Side-chain substitutions in a minibinder against MmcQ

The starting design was a 90-residue helical minibinder that lay against the MmcQ protein through its second and third helices. All structures and binding effects described here came from structure prediction, and none was measured at the bench.

Target sequence: MNRGELESFIVENFGVDADYPWARYPTHAVFRHGDNRKWFALIMDVPRNRLGLQGAEPLAVLNVKCDPFLIGSLREEPGCFPAYHMSKDTWITVALDGSVADGMIAMLLDMSYQLTASKTRGSRTK

Starting design: MSDKEKKKEIKKLEKEVEELLEEAKELTNQFKSKATRKDMQNQYEMLKKVIRKSRKRIKDKSKLIEFLRLAVFLLKRFIKIIEEAKKKEQ

Predicted starting complex, target first:
């Protein structure tokens, strides 16, 4: 899944629009819950060598909130990295270059959305 | 929850995780396209590996119950994704 596909997927499946909070980084997008304003997804361009990869060209990545017990195992997988920019204890960085399958990205987004949801919305009570 | 109740819940959840892993594995084998089948099998193996490695690191029974419930959620979501992809292949 590339960046454009991911942005569309998030808008369509979570019903939220991107925020662009950094003037210096106009393509860095944040997706947040409407009620509690917590971030559940962050899309960035990161130089490949900052992730331990070959080259210095920008790579689109997704940051998601992740269960702390899952982070250690997940960051050992191809295309998964210690969080860039976000807390490494509670976030994970995922490459948007096809190395991580679309289904895995969708599940990680669902996990992040659930972990950052308000308790009221999590129970679906009105 | 007592320690005895936690042990019983963990056994129940571990059984459910294993049943869901077997179901997911069987479903990934049912794709007609060899390329799609390999891709889904690779996703299955990555998810299984990540869950099992994470489980081994957890010593606290209450945290293990929380983790196993998350694992069940993730596996049910993965199975739904596989089922939807199979429908598109038909």
């Amino acid at each position: 899944m590339n960046r454009g596909e991911l942005e569309s997927f998030i808008v369509e499946n979570f019903g939220v629009d991107a925020d662009y909070p950094w003037a210096r980084y106009p393509t860095h997008a944040v997706f947040r819950h409407g009620d509690n304003r917590k971030w559940f997804a962050l899309i960035m361009d990161v130089p490949r060598n900052r992730l331990g990869l070959q080259g210095a060209e920008p790579l689109a990545v997704l940051n998601v909130k992740c269960d702390p017990f899952l982070i250690g195992s997940l960051r050992e997988e191809p295309g998964c990295f210690p969080a860039y920019h976000m807390s490494k204890d509670t976030w994970i960085t995922v490459a948007l270059d096809g190395s991580v399958a679309d289904g895995m990205i969708a599940m990680l987004l669902d996990m992040s959305y659930q972990l950052t949801a308000s308790k009221t919305r999590g129970s679906r009570t009105k | 929850m007592s320690d005895k109740e936690k042990k019983k819940e963990i056994k129940k959840l571990e059984k459910e995780v294993e049943e869901l892993l077997e179901e997911a594995k069987e479903l990934t084998n049912q794709f007609k396209s060899k390329a799609t089948r390999k891709d889904m099998q690779n996703q299955y193996e990555m998810l299984k590996k990540v869950i099992r490695k994470s489980r081994k690191r957890i010593k606290d029974k209450s945290k293990l119950i929380e983790f196993l419930r998350l694992a069940v959620f993730l596996l049910k979501r993965f199975i739904k994704i596989i089922e939807e992809a199979k429908k598109k292949e038909q």

On binder helix 2, M46, L47 and V50 covered a hydrophobic patch made of target L70, L74, M104 and M107, while K49 and K53 formed salt bridges with target E77 and E76. In the following loop, I58 rested on target F69. Helix 3 brought the binder's L74 and F78 against target M107 and paired R77 with target D110. Each substitution below was made in the binder, on the best design so far.

1. L74->S was computed to be unfavorable relative to the start. The leucine on helix 3 had rested against target M107, whereas the serine could not be placed reliably. A small polar side chain probably covered this greasy surface poorly, and leucine stayed.

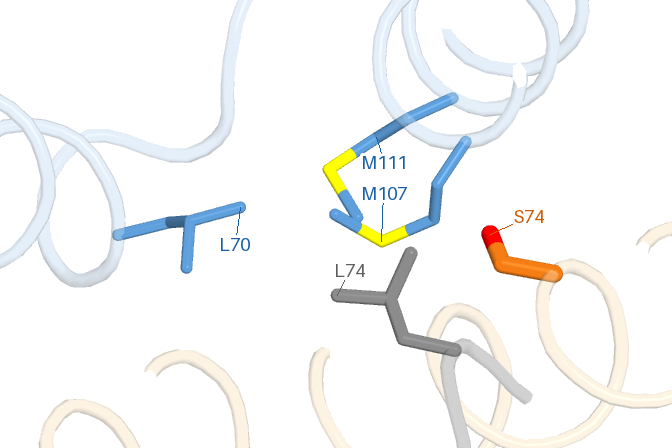
L74->S near target L70, M107 and M111, with the old side chain in gray, the new one in orange and target residues in blue. Dashes in these pictures mark polar contacts in a single prediction; only those that persist from model to model count as bonds in the text.

2. I58->W came out as strongly unfavorable in the computation. The loop isoleucine had leaned on target F69, and the position of the tryptophan was uncertain. The indole may have been too bulky for that spot, so the starting design remained in place.

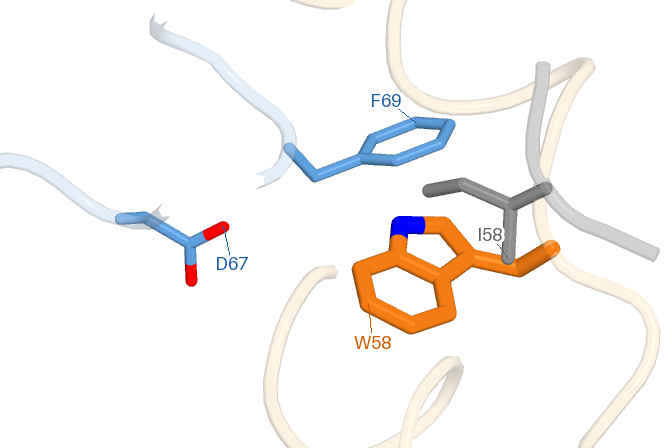
I58->W beside target D67 and F69.

3. M40->W was computed to be favorable. The methionine on helix 2 had made no consistent contact, but tryptophan lay against target G103. Glycine leaves the backbone exposed, which plausibly suited a flat ring. Binder Q43 also gained a hydrogen bond to that backbone and contact with target M104, while binder I81 moved from target G103 to A106. W40 was carried forward.

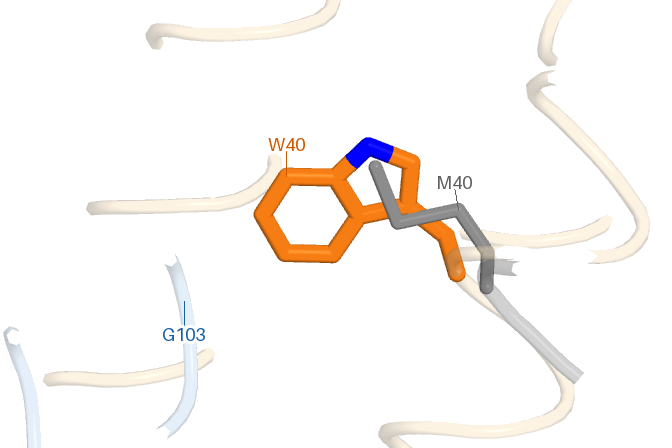
M40->W next to target G103.

4. For E84->K, the computed effect was favorable, and it was kept alongside W40. The glutamate on helix 3 had no stable partner, and lysine only grazed target N13, so the contacts explained little. Reversing the charge may have suited this largely acidic face of the target.

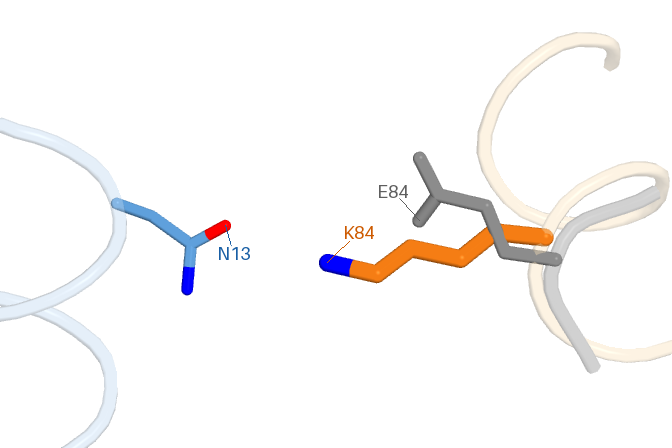
E84->K with target N13.

5. M46->R was computed to be strongly unfavorable. Methionine on helix 2 had nestled against target E77 and M104. Arginine formed a salt bridge with E77 and hydrogen bonds to the backbone of target P78 and S99, but both it and binder Q43 lost M104. The new polar bonds apparently could not repay the lost hydrophobic contact, and methionine was retained.

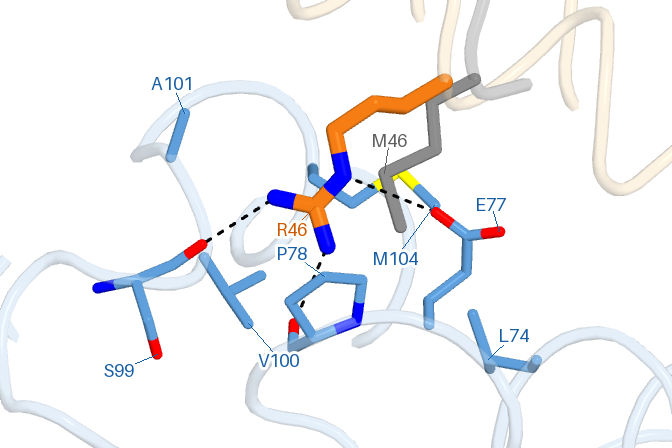
M46->R among target E77, P78, S99 and M104.

6. The prediction for K49->R was favorable, making this the best design so far. Both helix 2 side chains formed a salt bridge with target E77, and a backbone hydrogen bond to target S73 shifted from binder S54 to V50. Arginine's broad guanidinium group may have engaged the carboxylate with better geometry.

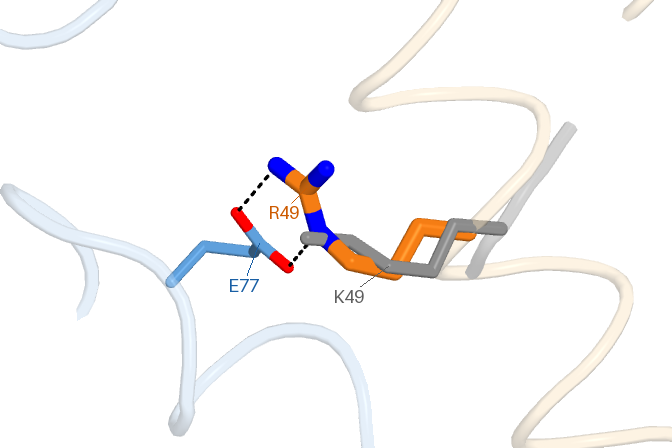
K49->R facing target E77.

7. L74->F was computed to be unfavorable by a wide margin. Phenylalanine kept leucine's contacts with target M107 and M111 and also reached target L70. Elsewhere, hydrogen bonds to target S73 rearranged, binder Q43 lost target M104, and binder F73 lost target D110. The rigid ring may have disturbed the seating of both helices, and it was dropped.

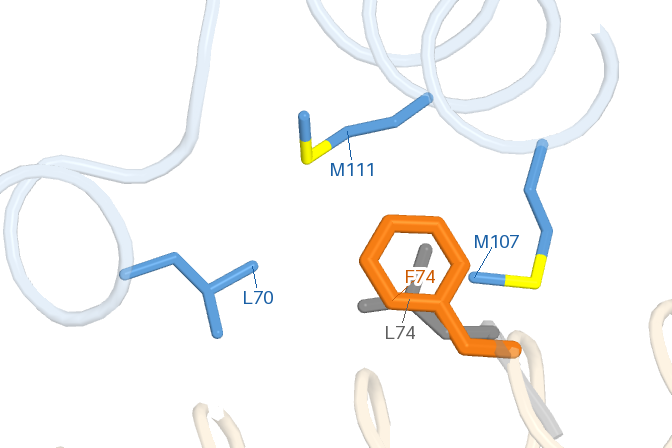
L74->F with target L70, M107 and M111.

8. Q43->A gave a favorable computed result and was carried forward. Glutamine on helix 2 had touched target A101 and M104 and hydrogen-bonded to the backbone of G103 and M104. Alanine sat directly against G103 and M104, while binder D39 gained contact with target A101 and a hydrogen bond to the D102 backbone. The smaller side chain perhaps let this end of the helix settle closer, although binder L47 lost target M107 and binder V50 lost target S73.

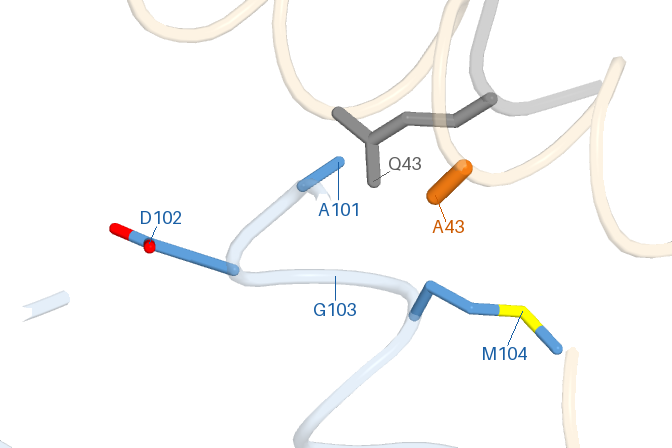
Q43->A alongside target A101, D102, G103 and M104.

9. R57->K was computed to be neutral. Arginine, at the end of helix 2, had touched target G72 and paired with E76. Lysine kept the salt bridge and hydrogen-bonded to target S73, seemingly an even trade, so arginine stayed.

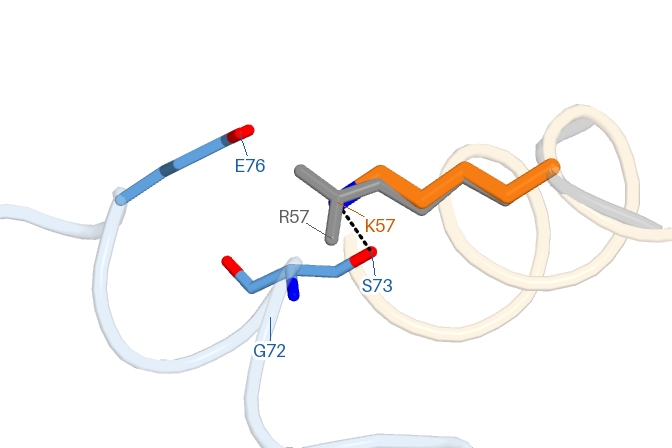
R57->K near target G72, S73 and E76.

10. With D39->L, the prediction was unfavorable. The helix 2 aspartate had hydrogen-bonded to the backbone of target D102 and G103, despite lying near the negative charge of D102. Leucine could not make those bonds and only brushed target A101. The bonds probably outweighed the repulsion, and D39 was kept.

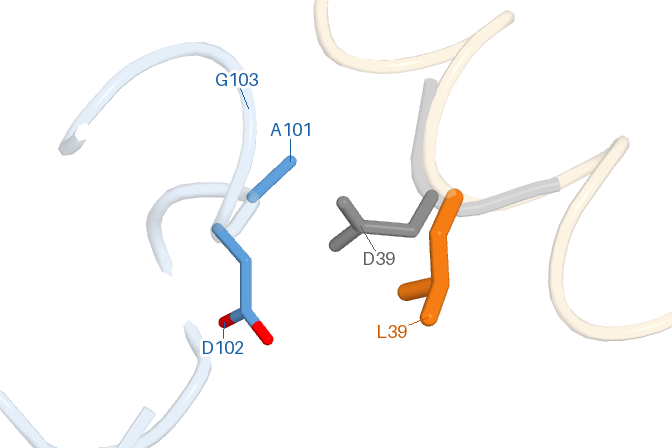
D39->L beside target A101, D102 and G103.

11. K84->N made essentially no computed difference and was not adopted. Lysine by then had a hydrogen bond to target N13, while asparagine found no lasting partner. This suggested that the earlier gain here owed more to removing glutamate than to adding lysine.

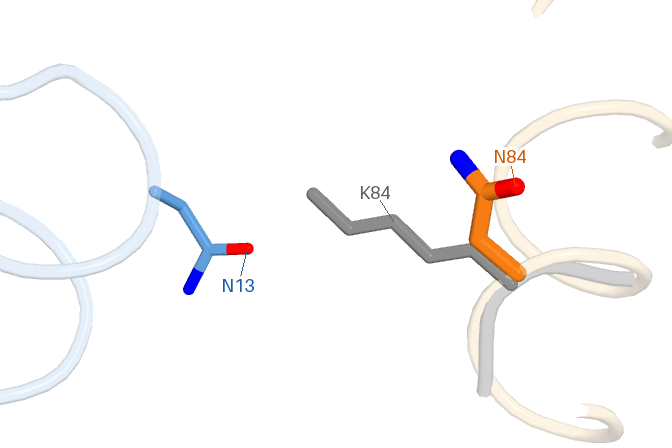
K84->N near target N13.

12. R57->Q was computed to be about neutral. Glutamine gave up target G72 and the E76 salt bridge and made only glancing contact with S73, and binder K53 also lost its bridge to E76. Those ion pairs may have been worth little in competition with water. The best design so far was unchanged.

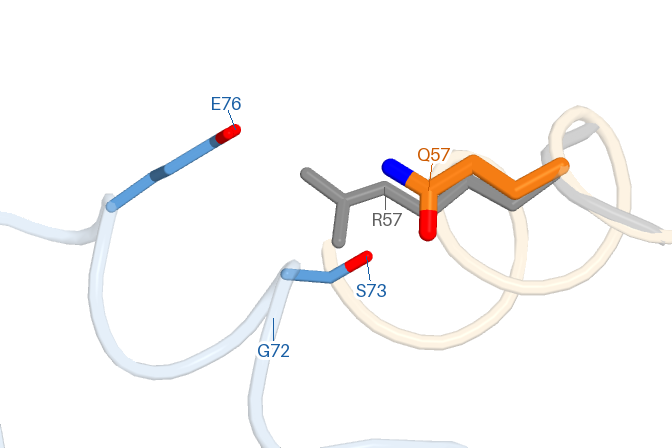
R57->Q with target G72, S73 and E76.

13. The computed effect of L74->R was neutral. Arginine preserved leucine's contacts with target M107 and M111 and added a salt bridge to target D67, while binder K63 lost target F69. Its flexible hydrocarbon stem presumably stood in for leucine in a way that serine and phenylalanine could not. Leucine remained.

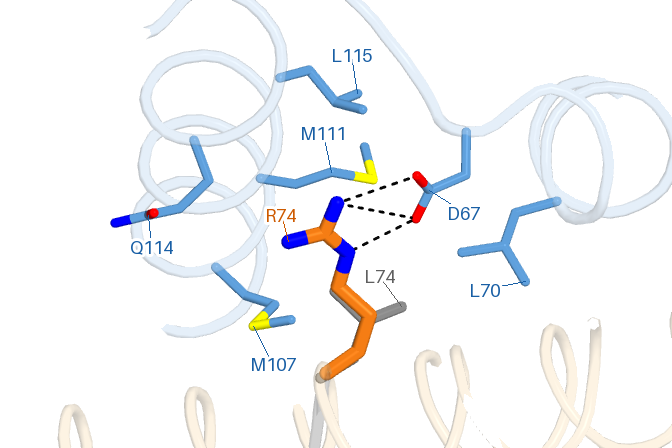
L74->R among target D67, L70, M107 and M111.

14. F73->Y left the prediction about level and was set aside. Phenylalanine on helix 3 had lain against target Q114 and R124, whereas tyrosine only skimmed Q114, and binder K63 lost target F69. The ring's contacts with these polar residues seemed to contribute little.

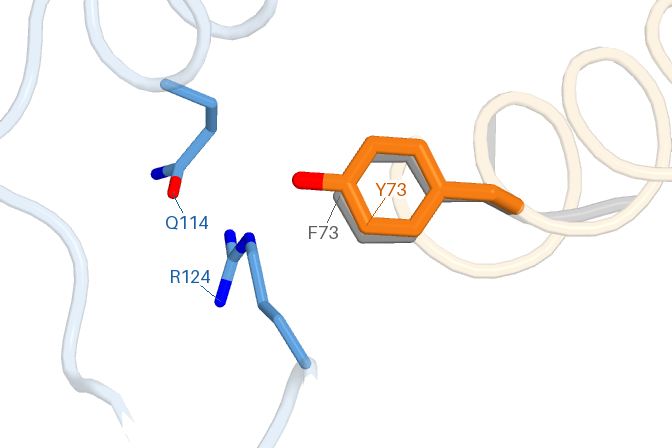
F73->Y next to target Q114 and R124.

15. M46->T was computed to be neither favorable nor unfavorable, so methionine stayed. Threonine lost target V100 but still met E77 and M104. Taken with the arginine variant, this suggested that an uncharged contact with M104 mattered more than side-chain length.

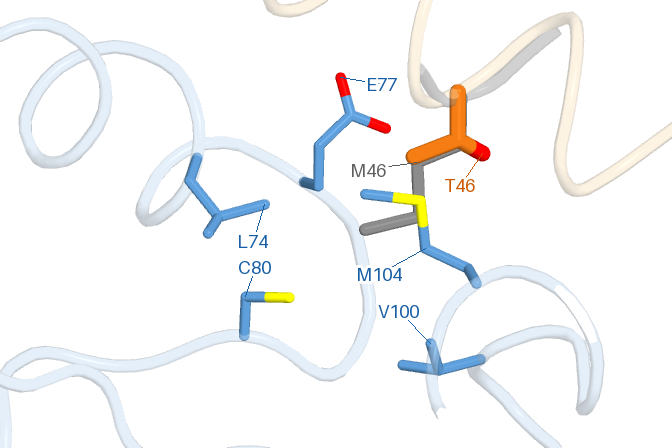
M46->T with target E77, V100 and M104.

16. For K53->N, the computed outcome was neutral. Lysine on helix 2 had formed salt bridges with target E76 and E77, while asparagine scarcely reached target S73. These bridges appeared dispensable, perhaps because binder R49 still paired with E77. Lysine was retained.

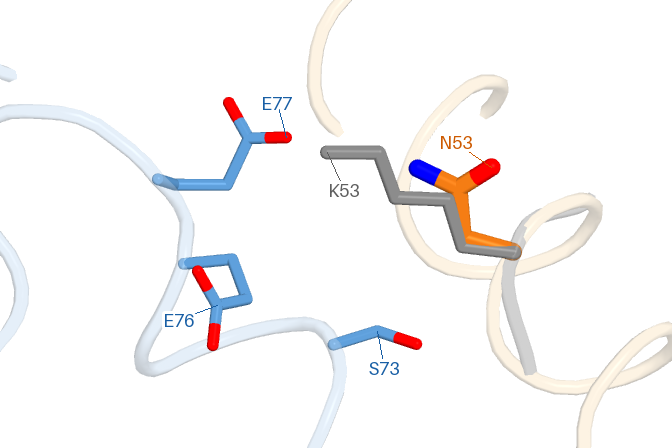
K53->N facing target S73, E76 and E77.

17. F67->I was computed to be neutral and was not kept. Phenylalanine on helix 3 had touched target F69 and L70, and isoleucine held only F69. The binder's own L70 shifted from target F69 to target L70, which may have made up the difference.

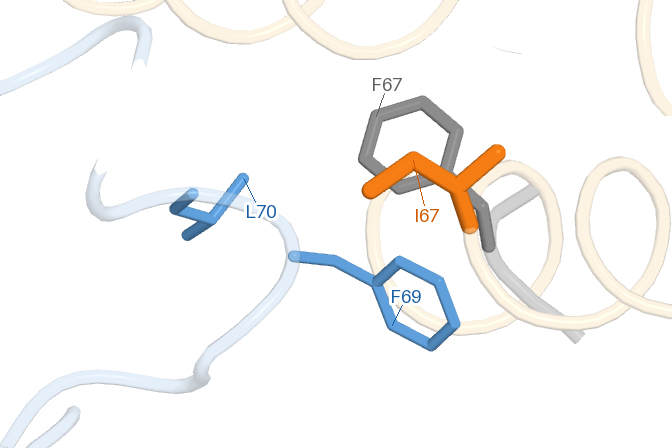
F67->I beside target F69 and L70.

The best design overall carried M40->W, Q43->A, K49->R and E84->K. It was computed to be far more favorable than the start, with a confidently predicted interface.

Final design: MSDKEKKKEIKKLEKEVEELLEEAKELTNQFKSKATRKDWQNAYEMLKRVIRKSRKRIKDKSKLIEFLRLAVFLLKRFIKIIEKAKKKEQ

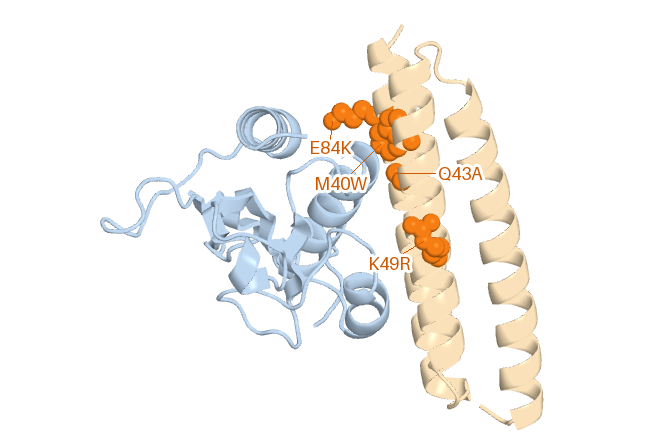
The whole final complex, with the target in pale blue, the binder in pale orange and the side chains that differ from the start as orange spheres.

For this target, the predictions favored a close fit along target A101 to M104: a backbone hydrogen-bond acceptor at binder position 39, a broad aromatic ring at 40 and a small residue at 43. Over the target's methionines, they favored an uncharged side chain at 46 that reached M104, and leucine or a similarly flexible hydrocarbon stem at 74 against M107 and M111. They also preferred arginine at 49 opposite target E77, isoleucine at 58 against target F69, and a positive or neutral residue at 84.

Binder positions 53, 57, 67 and 73 tolerated the substitutions tried. The choices to avoid, by prediction, were above all arginine at 46, tryptophan at 58 and phenylalanine at 74, followed by serine at 74, leucine at 39 and glutamate at 84.